# A minibinder against peptidyl-prolyl cis-trans isomerase C

The surface this binder covers runs from a pocket of histidine, methionine and phenylalanine side chains across a proline-bearing ridge to an exposed lysine. It belongs to peptidyl-prolyl cis-trans isomerase C from an unclassified Candidatus Sumerlaeota organism, and the 90-residue binder meets it with helices 3 and 4. All structures and binding effects here are computed, not measured.

Target sequence: MANEVHAFHILVPTEAKALELKSSIEKDGEKFARVAKRNSTCPSSAKGGELGWFSKGQMVPEFETAAFNGEVGKVLGPVKTQFGYHLILVDEVR

Starting binder: SEEELDEEIAELEAELSEEERRLALRIARAIERKVRRQARRERRSSRERVDELVNRYWFIELAKYNANLSEAAMKFLSRLMIKAAKKIAQ

Computed backbone of the complex, before any changes:
């Protein structure tokens, strides 16, 4: 079981928007970082959605569950939290 | 650029009600205070570390305020925190 994950995310207000962006990354070849810079409402958008390393207990539960159980390298989500809908990309675990 | 960020902040601010603007500024100050305190405790104020702390306290502080902020207010707050992170990092 991983102790920490390194992840990126995109936060948008609606599931429909999250699904649209997921399709643009998976089907149209858009880069996750570019999509995050253009669309995410979080300060991490400035760095392509990069959140850095985090352990359990440091993020909201729904996000944490998806990030720690998800496949590395796959765009995860949409994940609903009290803030909206997240797409998540875990690129490394340790 | 810094000028583009300032222009974006001004445009977003113009879309906000006075109530939303005041709330976003209050949250921004709370986040900045927590980030500065933690960076000082860790003796780590690199840009990368400050950005990580901003991301962490962003979610913590928004949850406390039961933030029903509009998309414009969320972006305004976000841009304020990007600007603050640059100031904090040394």

Each design mutates the template, the best binder so far, and its mutations are carried forward only if it is predicted to be better.

## The pocket and its edges

Is the F59M, L62V design a poorer binder than the template? Yes, it is predicted to be poorer. On helix 3, the binder's Phe59 sits against the target's His9, Cys42, Met59, Phe83 and His86. Methionine reaches target Phe63 but gives up the histidines and the cysteine, while valine at 62 still meets Phe83. New contacts from binder Asn55 to Ser44 and Trp58 to Leu11 do not compensate. Losing the flat ring may be the cost, though the two mutations cannot be separated.

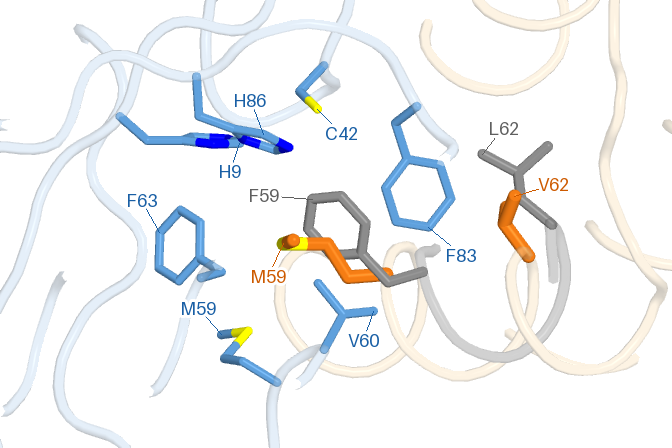
F59M and L62V near target His9, Met59, Phe83 and His86, with old side chains gray, new ones orange and target residues blue. Here and below, any dashes link polar atoms that lie close in one sampled model; only those that persist from model to model count as bonds in the text.

With D51I and A63F, is binding tightened or loosened? Greatly loosened, by the look of the prediction, which finds no reliable bound arrangement. In the template, binder Asp51 forms a salt bridge with target Lys47, and Ala63 only grazes Gln82 and Phe83. One mutation removes a charge and the other adds bulk, and either could contribute.

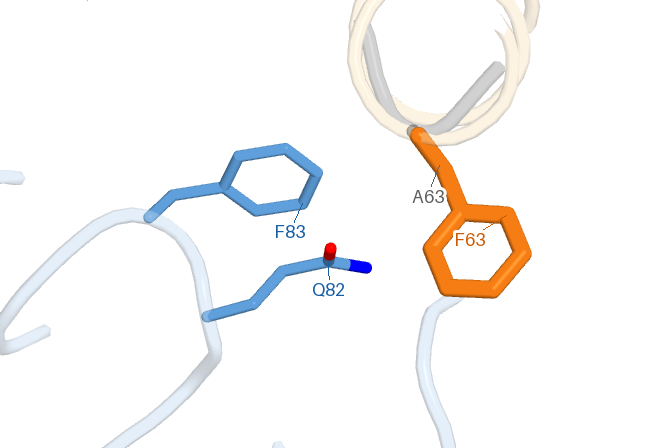
A63F beside target Gln82 and Phe83, with the variant laid onto the earlier design's pose.

Would E71R leave the binder binding any differently? Yes, far more weakly in the model, with no dependable placement on the target. Binder Glu71, on helix 4, rests against target Pro13. Arginine is longer and oppositely charged, and either property might be unwelcome there.

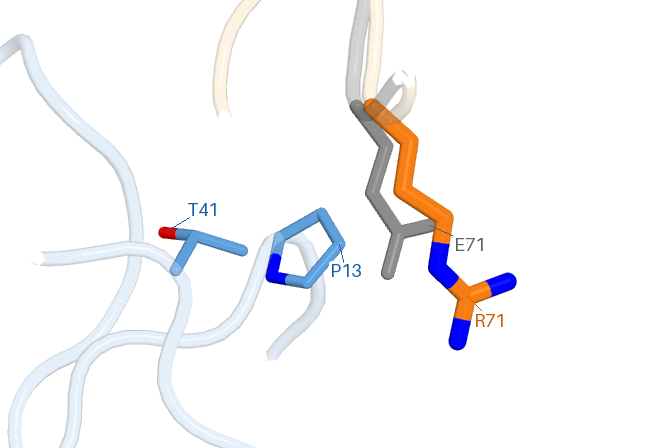
E71R beside target Pro13 and Thr41.

Does D51S sacrifice binding strength? No, predicted strength is preserved. Serine gives up the salt bridge and hardly reaches target Lys47. The bridge therefore seems to be worth little, as often happens where water competes for the charges.

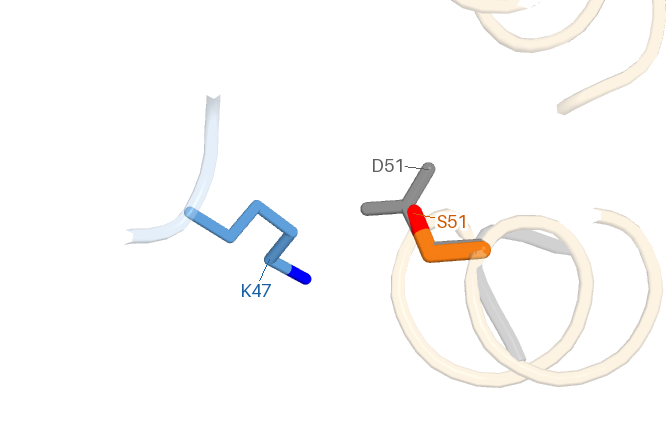
D51S beside target Lys47.

Is the F59W design a poorer binder than the template? Yes, it is computed to be poorer. Tryptophan keeps target His9, Cys42, Phe83 and His86, and trades Met59 for Leu11. Being aromatic is apparently not enough, and the pocket may fit phenylalanine's smaller ring better.

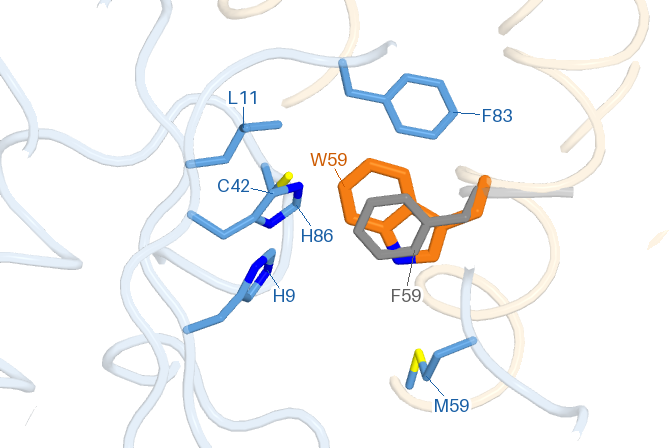
F59W among target His9, Leu11, Cys42, Met59, Phe83 and His86.

With E52D, is binding tightened or loosened? Seemingly neither, in the prediction. Binder Glu52 lies against target Gly52, whereas the shorter aspartate keeps the charge but only brushes Leu51. That glycine contact appears dispensable.

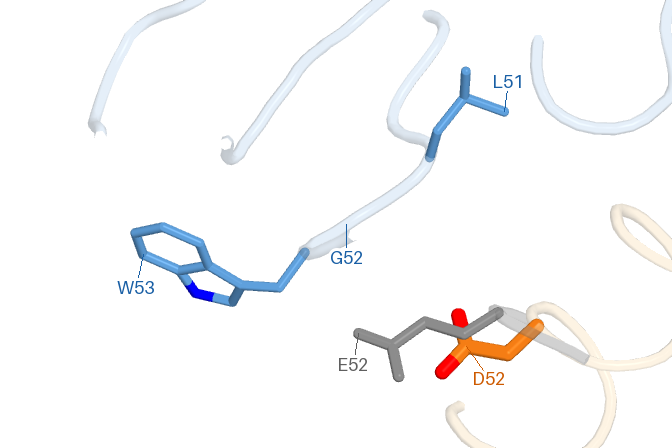
E52D near target Leu51, Gly52 and Trp53.

## The Cys42–Pro43 ridge and its surroundings

Would S78A leave the binder binding any differently? Yes, it is expected to bind more strongly, and this design becomes the template. Binder Ser78, on helix 4, hydrogen-bonds to the backbone of target Cys42 and touches Cys42 and Pro43. Alanine loses the bond but keeps both contacts. It favors helices and has no hydroxyl to strip of water, which may outweigh the loss.

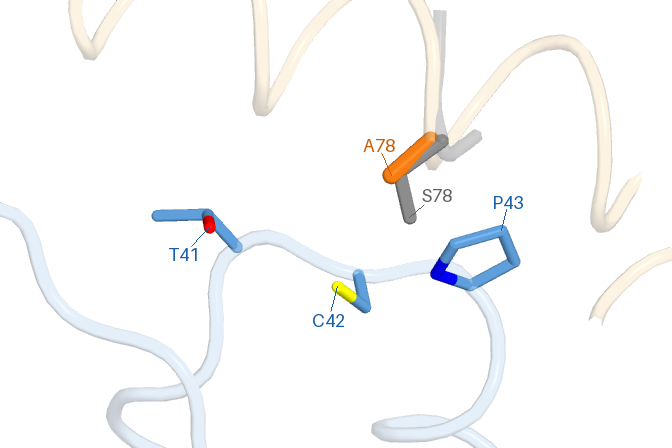
S78A beside target Thr41, Cys42 and Pro43.

Does pairing E48Q with E71F sacrifice binding strength? Yes, some predicted strength is lost. At binder position 48, glutamine drops glutamate's faint contact with target Lys47. Phenylalanine at 71 touches Thr41 as well as Pro13, and binder Phe59 picks up target Met59. The added packing does not explain the decline. Each mutation removes a negative charge, but neither can be singled out.

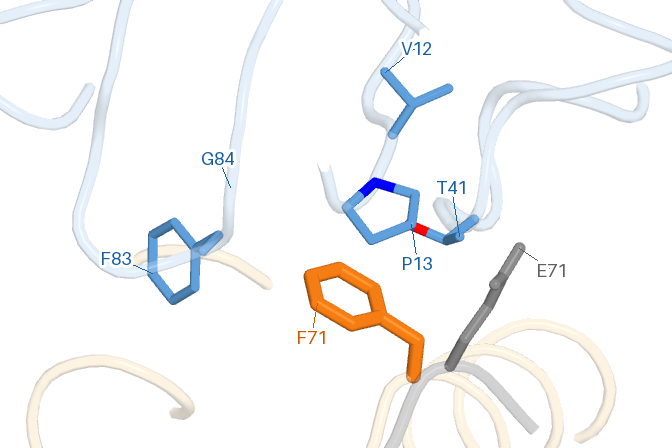
E71F near target Val12, Pro13, Thr41 and Phe83.

Is the R56Q design a poorer binder than the template? No, it is modelled as equivalent. Binder Arg56, on helix 3, scarcely meets target Gln58, while glutamine settles against it. Closer contact here brings no evident benefit by itself.

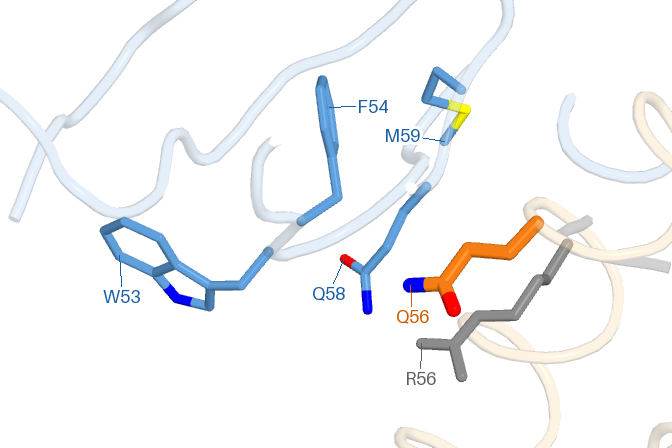
R56Q near target Trp53, Phe54, Gln58 and Met59.

With M74I, is binding tightened or loosened? Loosened, the calculation suggests. Either side chain at this helix 4 position only skims target Thr41, but with isoleucine the neighboring binder Lys75 loses its own contact with that threonine. Branching close to the backbone may disturb how the helix sits.

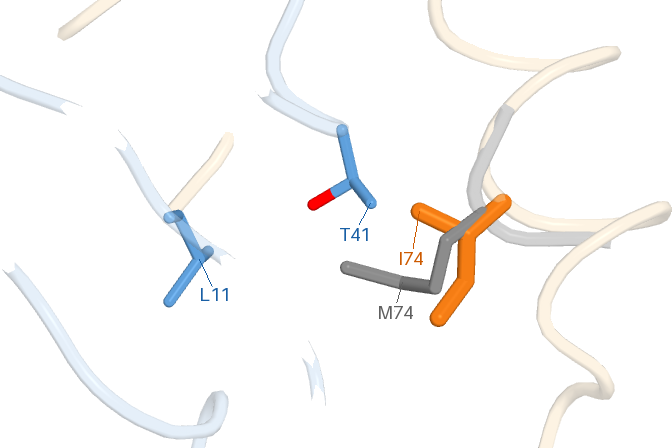
M74I near target Leu11 and Thr41.

Would E71I leave the binder binding any differently? Yes, more weakly, as modelled. Isoleucine lies against target Pro13 just as glutamate does, so the contacts offer no explanation. With the arginine and phenylalanine designs, this hints that the acidic side chain itself matters.

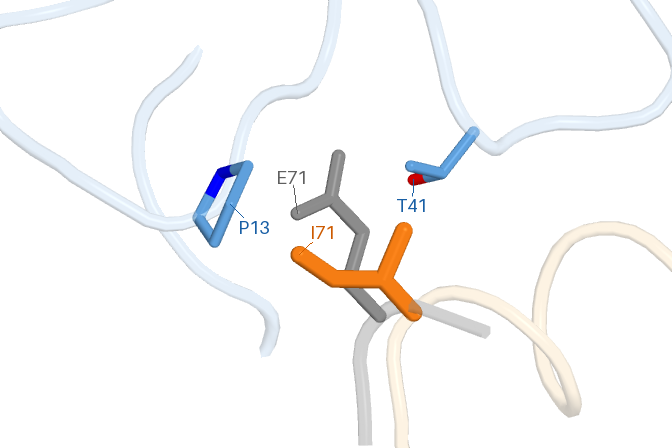
E71I beside target Pro13 and Thr41.

Does W58F sacrifice binding strength? No, predicted strength improves, and the mutation joins S78A in the template. Phenylalanine at this helix 3 position covers target Cys42 and Pro43 as tryptophan does, and the adjacent binder Phe59 now reaches Leu11. Aromatic rings pack well against proline, and the smaller one may let the helix seat more snugly.

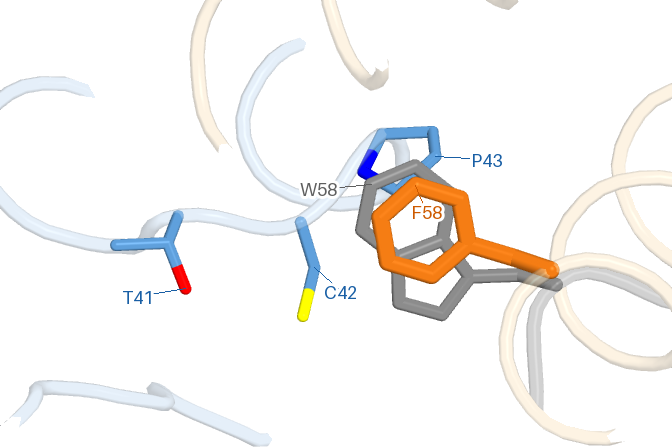
W58F beside target Thr41, Cys42 and Pro43.

Is E71R, made on this updated template, a poorer binder? Yes, a far poorer one in the prediction. The glutamate's contact with target Pro13 again gives way to a complex that cannot be placed with confidence. Having Phe58 and Ala78 in the binder does not make arginine tolerable.

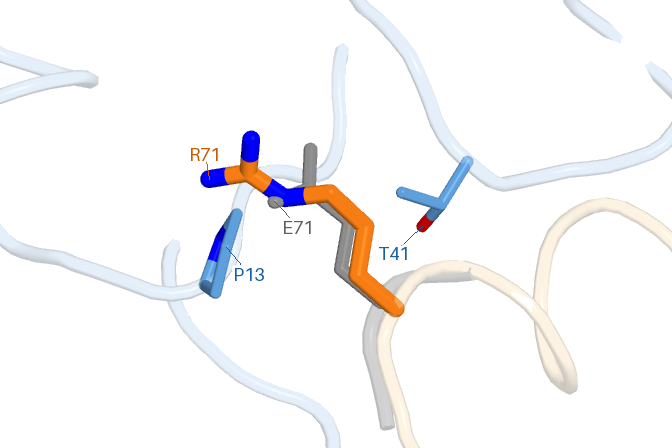
E71R near target Pro13 and Thr41.

With F58Y, is binding tightened or loosened? Loosened, judging by the model. Tyrosine keeps the contacts with target Cys42 and Pro43 and differs only by a hydroxyl. Since tryptophan also trails phenylalanine, the site probably prefers a compact ring without a polar group.

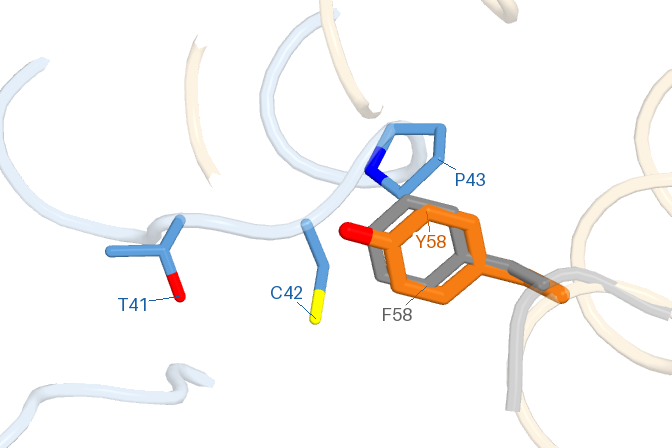
F58Y beside target Thr41, Cys42 and Pro43.

Would D51E together with F58Y leave the binder binding any differently? Yes, it is predicted to bind far more weakly. Glutamate keeps the salt bridge to target Lys47, and tyrosine adds a hydrogen bond to the Thr41 backbone while still covering Cys42 and Pro43. The contacts do not account for the drop. It exceeds that of F58Y alone, suggesting that the longer acid adds a cost in this combination.

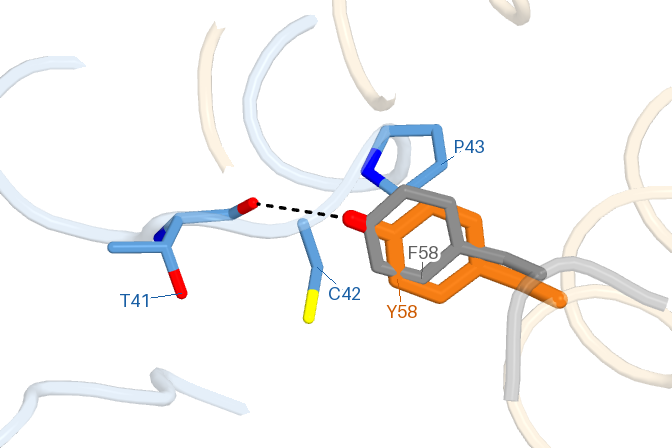
F58Y, from the design that also carries D51E, near target Thr41, Cys42 and Pro43.

## The rim, from Asn39 to Gln58

Does pairing R56I with K75R sacrifice binding strength? No, computed strength improves, and both mutations enter the template. Isoleucine lies against target Gln58, which Arg56 hardly reaches. Arginine at 75 keeps lysine's contact with Thr41 and adds a hydrogen bond to the Asn39 backbone, a natural role for a guanidinium group. Elsewhere, binder Glu52 gains contact with Gly52 and a bond to the Trp53 backbone, while Phe58 leaves Cys42. Neither mutation is tested alone, so the credit stays with the pair.

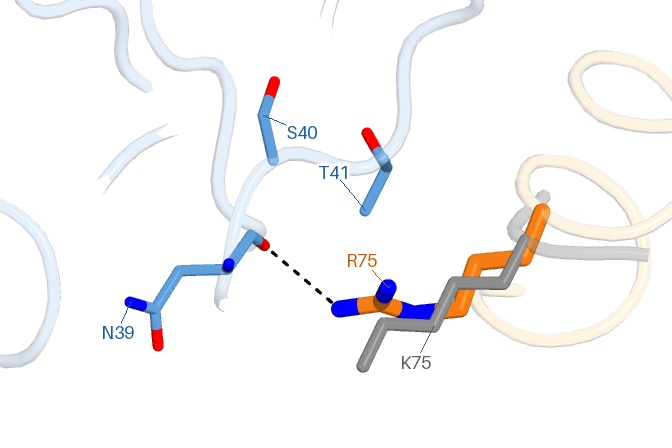
K75R beside target Asn39, Ser40 and Thr41.

Is the D51E, M74R design a poorer binder than the template? Yes, it is predicted to be much poorer, and no convincing complex emerges. In the template, binder Asp51 pairs with target Lys47, and Met74 lightly touches Leu11 and Thr41. A charge beside that leucine could be costly, but D51E is also under suspicion from its pairing with F58Y.

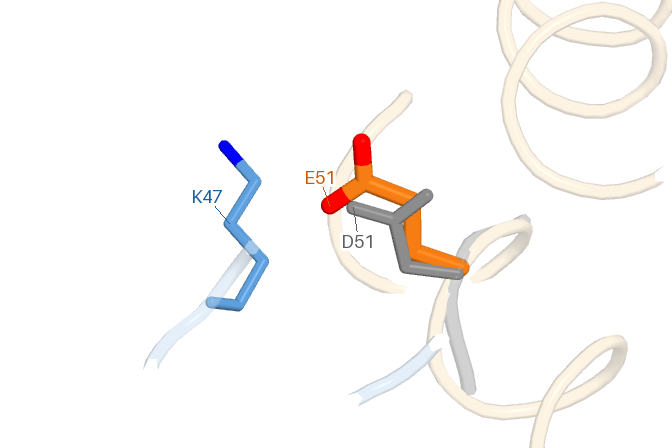
D51E beside target Lys47.

With L12Y and I60K, is binding tightened or loosened? Tightened, by the look of the prediction, and both are carried forward. Binder position 12, on helix 1, has no lasting target contact before or after. Lysine at 60 lies along target Gln58, which isoleucine only grazes, and binder Arg75 gains a hydrogen bond to the Ser40 backbone. Lysine's reach and polar tip may suit this rim, though an indirect effect of the tyrosine cannot be excluded.

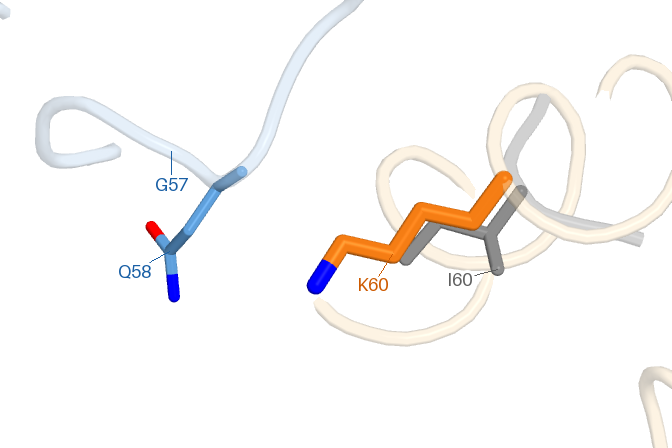
I60K near target Gly57 and Gln58.

Would V54I leave the binder binding any differently? No, essentially no differently in the model, so valine stays. Both side chains at this helix 3 position rest on target Pro43, and the extra carbon seems to add nothing useful.

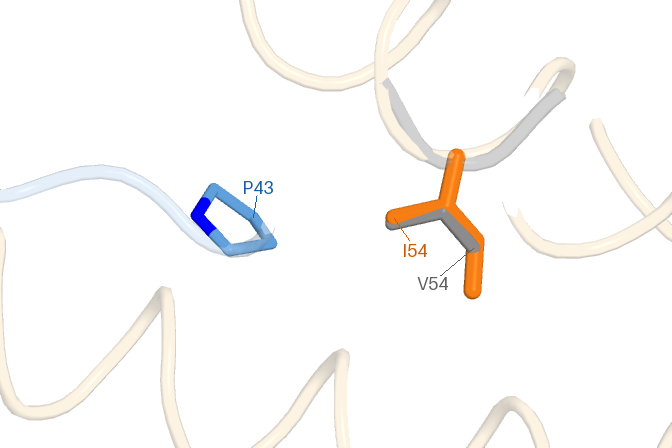
V54I beside target Pro43.

## What this target wants

The best design carries L12Y, R56I, W58F, I60K, K75R and S78A. It is predicted to bind far better than the starting binder, through a confidently modelled interface.

Final binder: SEEELDEEIAEYEAELSEEERRLALRIARAIERKVRRQARRERRSSRERVDELVNIYFFKELAKYNANLSEAAMRFLARLMIKAAKKIAQ

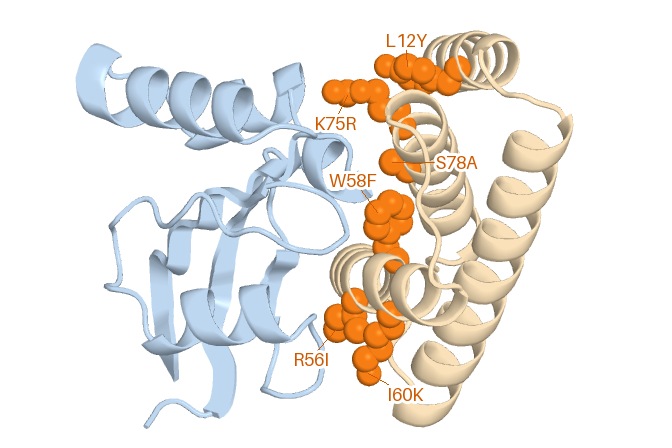
The whole final complex, with the target pale blue, the binder pale orange and side chains that differ from the start as orange spheres.

The predictions favor a nonpolar center with closely matched side chains. Binder Phe59 fills the pocket formed by target His9, Leu11, Cys42, Phe83 and His86, with binder Leu62 also against Phe83. Target Pro43 is surrounded by the binder's Val54, Phe58, Ala78, Met81 and Ile82. Phenylalanine at 58 and alanine at 78 are the gains shown by single mutations.

Around that center, the models favor keeping binder Glu71 and Met74. Arg75 bonds to the target backbone at Asn39 and Ser40, while Ile56 and Lys60 meet target Gln58, though these three are supported only as members of pairs. Binder Asn55, never mutated, bonds to the backbone of target Glu50. Binder positions 51, 52 and 54 tolerate serine, aspartate and isoleucine respectively.

The predictions argue against arginine at binder position 71 most clearly, and also against isoleucine at 71 or 74, tryptophan at 58 or 59, and tyrosine at 58. Glutamate at 51, phenylalanine at 63 and arginine at 74 appear only in pairs that fare very poorly, and so deserve caution. On this surface, an extra contact or hydrogen bond does not by itself mean stronger predicted binding.